Designing a minibinder against a hemin ABC transporter ATP-binding protein

A surface that mixes exposed hydrophobic side chains with charged groups poses a chemical problem: a binder must cover the former without stripping water from the latter and leaving them unpartnered. The hemin ABC transporter ATP-binding protein from Actinomycetes presented such a site, built largely from helices and loops.

Target sequence: MTKLTPGQALVARDVHVAIGGRPIVTDVDLELGAGEIVALVGPNGCGKSTLLSGLAGLRPLAAGSVTVAGADLGSLSPVELARRRALVTQSHREDNPFLVHEVVEMGRFPWSRTERAAQSAAVVEAALTQCDLLQVRDRPFSQLSGGQQARVALARALAQQTPILMLDEPTAALDIHHQERLLTILSERRHDGGAVLIVVHDLSLAAAYADRVLVMKGGTMVAAGPTRGVMTAELLSEVYEHPVLTWIHPDTGQFLVVPDRTAPGRATLGRTNGSAGYPPPVPRRSD

Starting binder, 64 residues: MIENMSDEELKRYLKKLKFIVAFEDLIPEKKLKKIKKLVKKGEKMGSKDYKKIIEKIEDILYNN

All structures and binding outcomes here were predicted by computation, and none was measured. Each variant was made from the best design so far, the incumbent, and compared with it; substitutions were carried forward only where stated. Substituted residues always belonged to the binder, and the residues they touched to the target.

1. Phe19 to Leu was paired with Pro28 to Phe. Phe19, in helix 1, had rested against the target's Asp95, Asn96, Pro97, Phe98 and Met106, while Pro28, in a loop, grazed Gly57, Leu58 and Pro78. The modelled interface was less stable. Leu19 lost Asp95 and Pro97, and Phe28 reached Pro60 and made a backbone hydrogen bond with Gly57. Reduced coverage at 19 may have outweighed those additions.

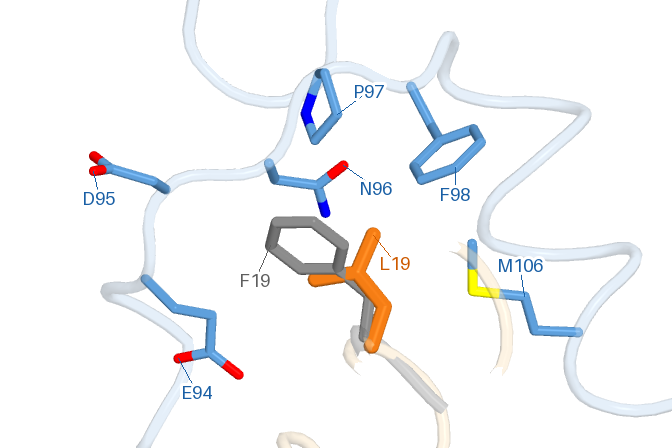
Phe19 to Leu beside target Asp95, Pro97, Phe98 and Met106, with the old side chain gray, the new one orange and the target's residues blue. Dashes in these pictures mark polar contacts in a single prediction; the discussion ignores those that don't recur across predictions.

2. Glu29 to Asp accompanied Leu61 to His. Glu29, in helix 2, had formed a salt bridge with Arg59 and a backbone hydrogen bond with Leu58. Leu61, in helix 3, had packed against Phe109 and bonded backbone to backbone with Val79. This binder was a far weaker predicted hit, and no reliable pose emerged. Either a shortened acid or a polar ring in a hydrophobic contact could have been responsible.

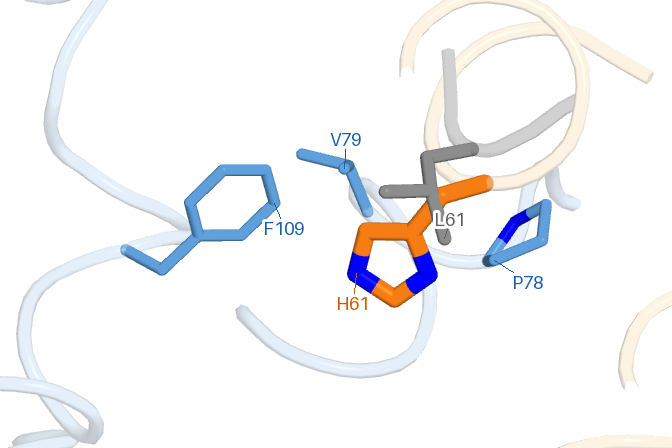
Leu61 to His, overlaid on the earlier design's pose, with target Pro78, Val79 and Phe109.

3. Phe23 to Ile removed a helix 1 ring lying against Val103 and Arg156, and Glu29 to Gln neutralized the partner of Arg59. The variant was predicted to bind about as strongly. Ile23 only brushed the target, and Gln29 kept the backbone bond without the salt bridge. Neither ring nor charge appeared essential.

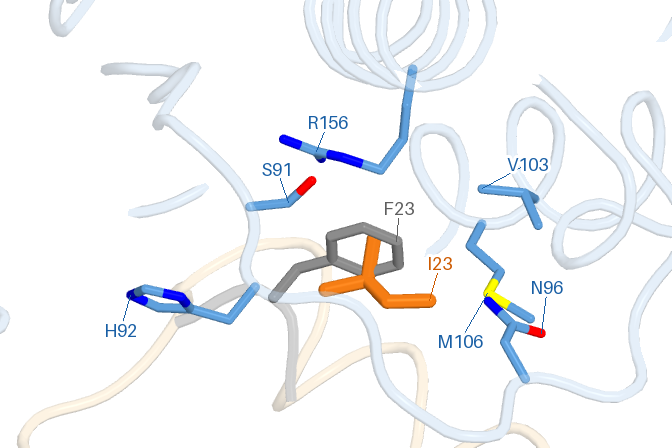
Phe23 to Ile near target Asn96, Val103, Met106 and Arg156.

4. Arg12 to Ala, in helix 1, came with Leu26 to Ile, in the loop. Arg12 had made no steady contact, and Leu26 had touched Ala82. The computed interaction was essentially unaffected. Ala12 made no lasting contact either, while Ile26 met Arg156 and hydrogen-bonded through its backbone to Arg85, apparently an even trade.

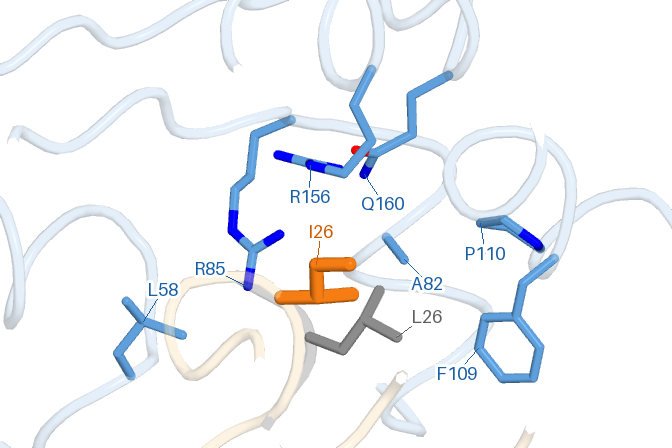
Leu26 to Ile among target Ala82, Arg85 and Arg156.

5. Arg12 to Ala was next combined with Leu61 to Glu, replacing the leucine against Phe109. The pair produced a large predicted loss in binding and left no dependable pose. Since Ala12 had just been tolerated, suspicion fell on Glu61: a carboxylate is costly to bury against an aromatic ring.

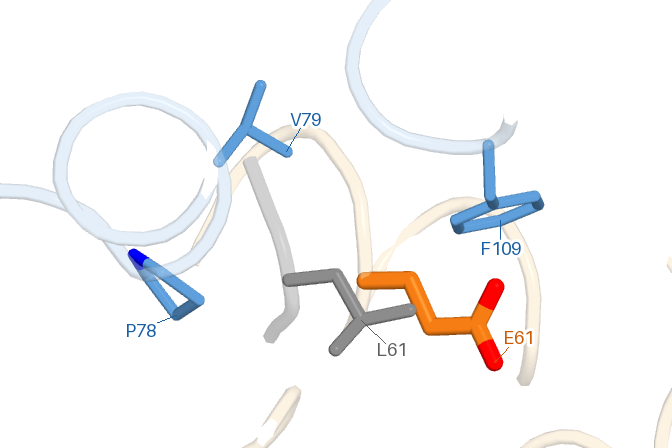
Leu61 to Glu with target Pro78, Val79 and Phe109.

6. Tyr13 to Gln altered a helix 1 residue that grazed Phe109, and Ile27 to Phe a loop residue resting on Pro78. The predicted affinity roughly equalled the incumbent's. Gln13 made no steady contact, and Phe27 touched both Pro78 and Phe109. Binder Leu26 left Ala82 and took over the bond to Arg85 from binder Asp25, suggesting rearrangement without net benefit.

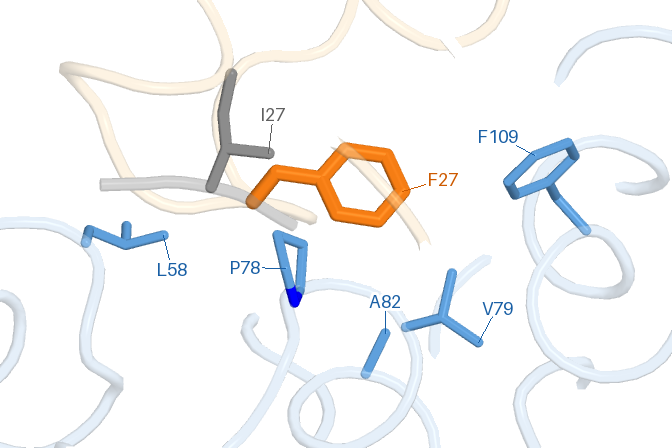
Ile27 to Phe near target Pro78 and Phe109.

7. Ile20 to Phe was joined by Lys31 to Val. Ile20, in helix 1, had packed against Met106 and Phe109; Lys31, in helix 2, had scarcely reached Pro78. The interface was less stable in the model. Val31 settled against Pro78, but Phe20 held no steady contact, perhaps because its ring could not fit where isoleucine had.

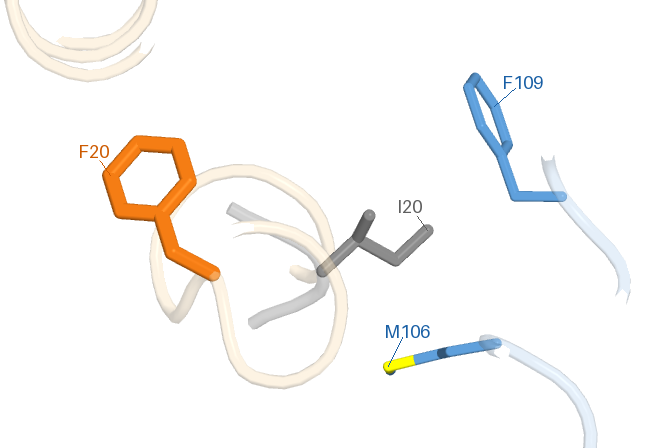
Ile20 to Phe with target Met106 and Phe109.

8. Tyr13 to Phe and Ile27 to Gln revisited the residues beside Phe109 and Pro78, respectively. The result was a much weaker predicted hit, with no trustworthy pose. Position 13 had already accepted a more drastic change, so the likelier cause was a polar amide at 27, facing a nonpolar proline.

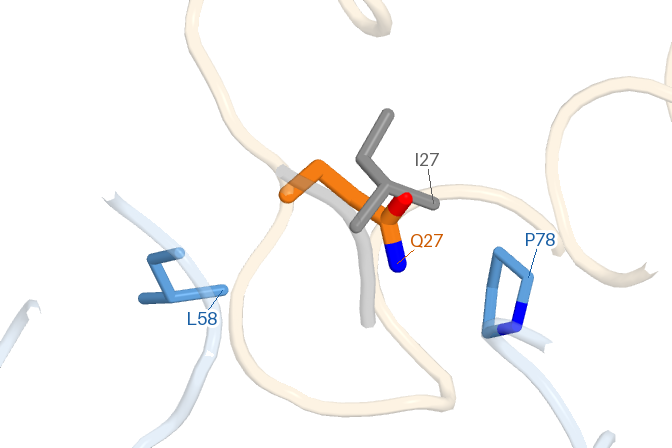
Ile27 to Gln, overlaid on the earlier design's pose, with target Leu58 and Pro78.

9. Phe19 to Tyr added a hydroxyl to the ring over Pro97 and Phe98, and Leu26 to Phe enlarged the residue on Ala82. The variant was predicted to bind more strongly and became the incumbent, carrying both substitutions forward. Tyr19 kept the earlier packing and hydrogen-bonded to the backbone of Asp95, while Phe26 stayed on Ala82. The added bond offered a plausible explanation, though neither substitution was tested alone.

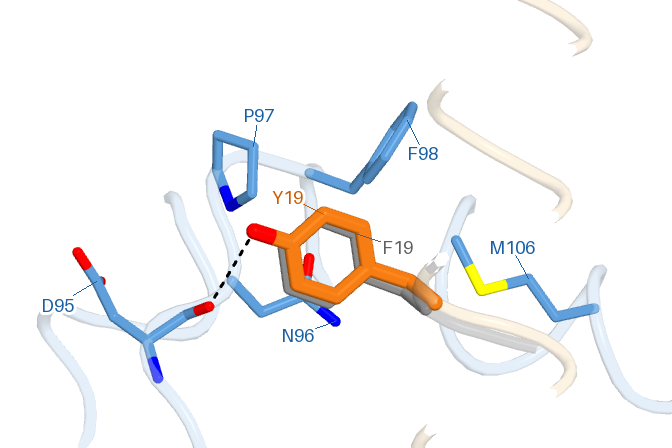
Phe19 to Tyr with target Asp95, Asn96, Pro97, Phe98 and Met106.

10. Arg12 to Gly was paired with Leu61 to Pro. In the new incumbent, Arg12 lay against Phe98 and formed a salt bridge with Glu102, while Leu61 still met Val79 and Phe109. The predicted interaction suffered badly. Pro61 retained those contacts, but Gly12 had none, and binder Lys15 and Lys16 lost packing. Glycine and proline both tend to destabilize helices, so either could have contributed.

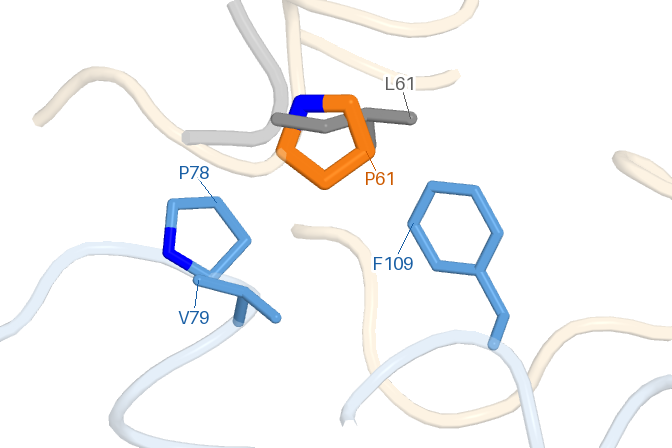
Leu61 to Pro with target Pro78, Val79 and Phe109.

11. Arg12 to Tyr replaced the partner of Phe98 and Glu102, and Ile27 to Val trimmed the residue on Pro78. Together they produced a predicted gain in binding, and both passed into a new incumbent. Tyr12 packed against Phe98 and hydrogen-bonded to Glu102, plausibly suiting both an aromatic and an acidic neighbor. Val27 only skimmed Leu58 and Pro78, while binder Pro28 came to rest on Pro78. The credit could not be divided.

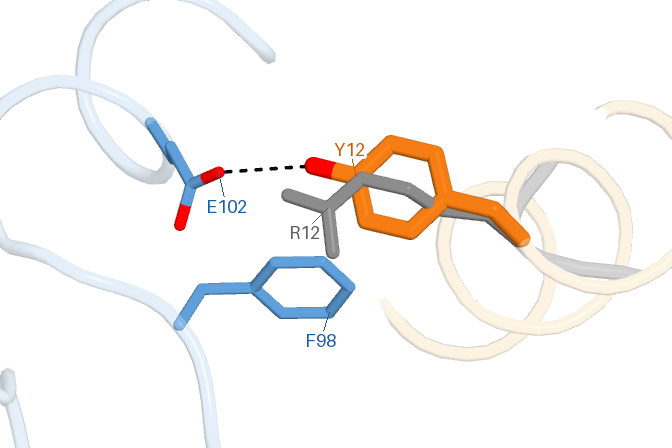
Arg12 to Tyr with target Phe98 and Glu102.

12. Leu61 to Tyr, at the Val79 and Phe109 contact, came with Asn63 to Thr, in the tail that brushed Ser77 and Pro78. The expected affinity trailed the incumbent's by a wide margin. Tyr61 kept the backbone bond and packed against Pro78, Val79 and Phe109, and Thr63 remained peripheral. Small losses elsewhere, at Arg59 and Ser75, hardly explained so large a drop.

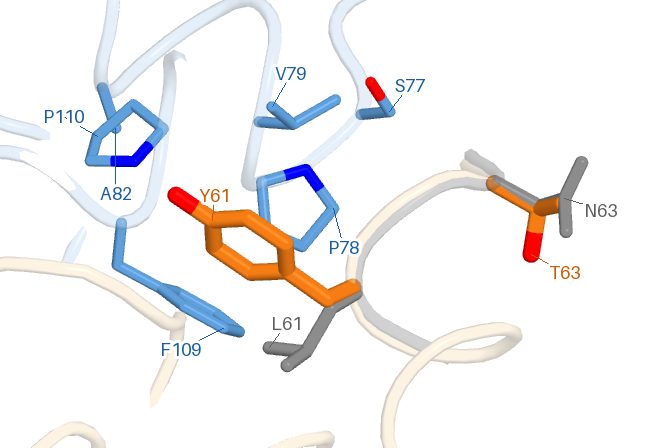
Leu61 to Tyr and Asn63 to Thr near target Ser77, Pro78, Val79 and Phe109.

13. Lys15 to Leu changed a helix 1 residue lying on Pro97 and Phe98, and Asp25 to Thr a loop residue on Leu87. The modelled interface was about as stable as before. Leu15 kept only Phe98, and Thr25 made only glancing contacts. Neither original side chain seemed critical, although new packing elsewhere may have compensated.

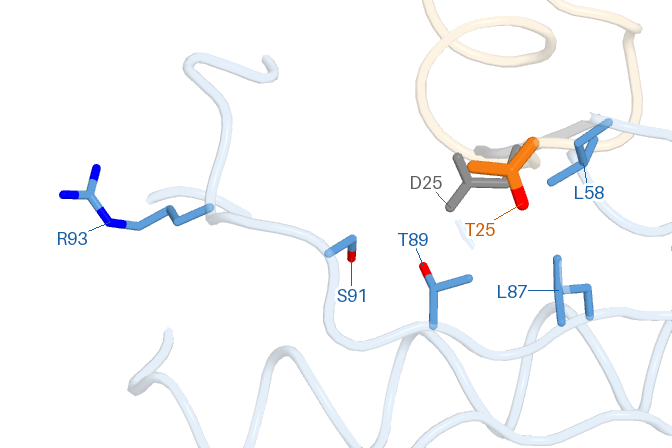
Asp25 to Thr near target Leu58, Leu87 and Thr89.

14. Asp25 to Thr, beside Leu87, returned with Tyr62 to Asp. Tyr62, in helix 3, had packed against Val79 and Arg113 and hydrogen-bonded to Ser112. This binder was a weaker predicted hit. Thr25 touched Leu87 and bonded through its backbone to Arg85, while Asp62 made only a salt bridge with Arg113. As Thr25 had been tolerated, that ion pair was probably a poor exchange for tyrosine's contacts.

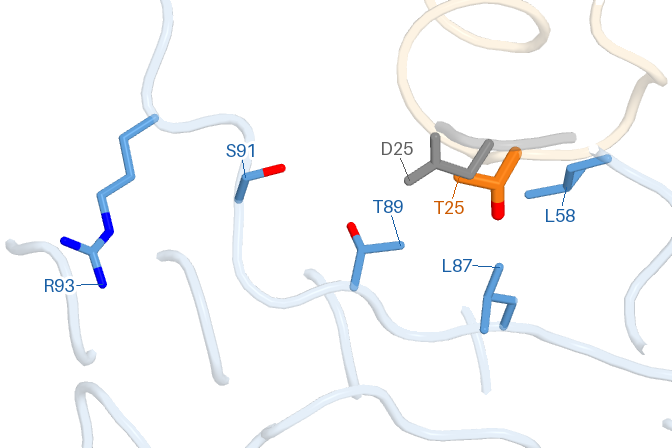
Asp25 to Thr with target Leu87, Thr89 and Arg93.

15. Leu17 to Ser and Phe23 to Asn made two helix 1 residues polar. Leu17 had packed against Phe109, whereas Phe23 by now only grazed Arg93. The variant was predicted to bind far less strongly. Asn23 lay against Arg93, but Ser17 lost contact, and binder Tyr62 lost its bond to Ser112. Uncovering Phe109 was a likely cost, though Asn23 could not be excluded.

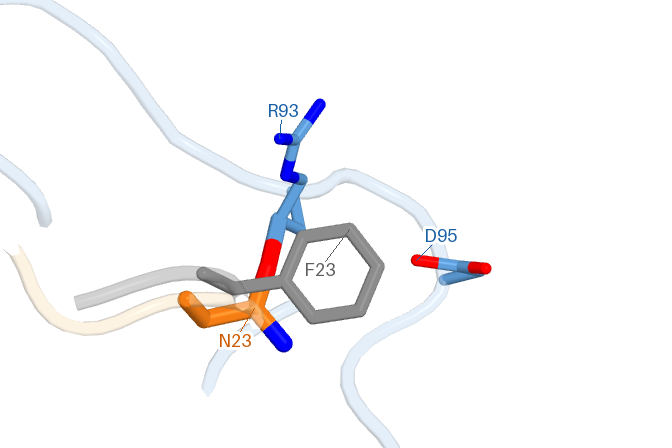
Phe23 to Asn near target Arg93 and Asp95.

16. Asp25 to Ala shortened the residue on Leu87, and Leu61 to Asp put an acid opposite Phe109. The computed interaction suffered severely, and no reliable pose remained. Position 25 had accepted threonine, so Asp61 was the likelier cause, echoing Glu61.

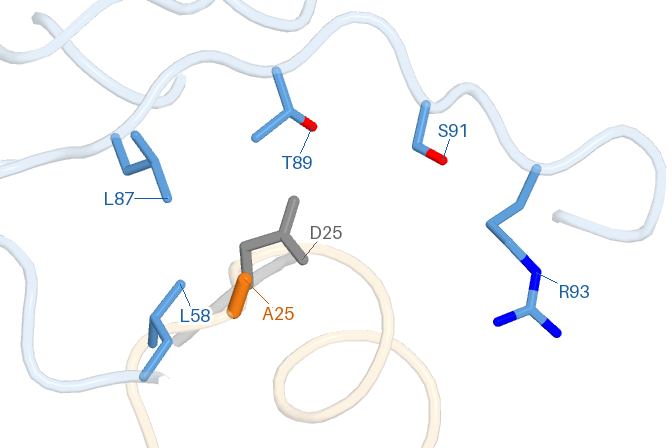
Asp25 to Ala near target Leu58, Leu87 and Thr89.

The best design overall was variant 11, which carried Tyr12, Tyr19, Phe26 and Val27. Its interface was modelled with confidence, and its predicted binding far exceeded that of the starting binder.

Final sequence: MIENMSDEELKYYLKKLKYIVAFEDFVPEKKLKKIKKLVKKGEKMGSKDYKKIIEKIEDILYNN

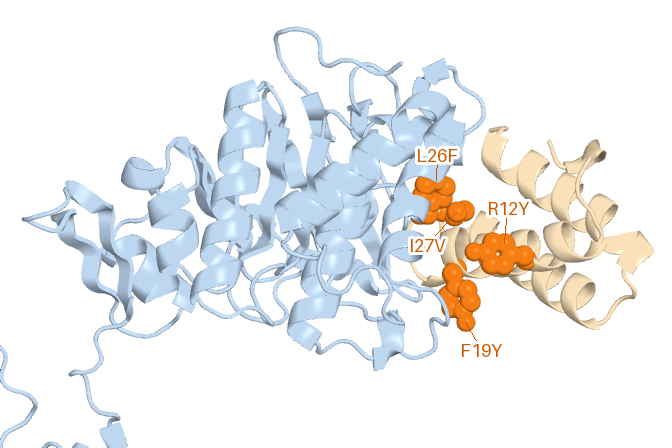
The final complex, with the target pale blue, the binder pale orange and side chains that differ from the start as orange spheres.

The predictions favored hydrophobic cover for the target's Met106 and Phe109, supplied by binder Leu17, Ile20, Phe26 and Leu61. They also favored tyrosines at binder positions 12, 19 and 62, where a ring could pack while hydrogen-bonding to target Glu102, the Asp95 backbone and Ser112, respectively. Position 27, near target Pro78, fared best with a nonpolar side chain, whereas 13, 15, 25 and the charge at 29 appeared more forgiving.

Because substitutions came in pairs, these preferences remained inferences. The predictions argued against polar residues at 17 and 27, a bulky ring at 20, and giving up the rings at 19 and 62. Above all, they favored keeping Leu61: every variant that replaced it, whether with His, Glu, Pro, Tyr or Asp, was predicted to bind far more weakly.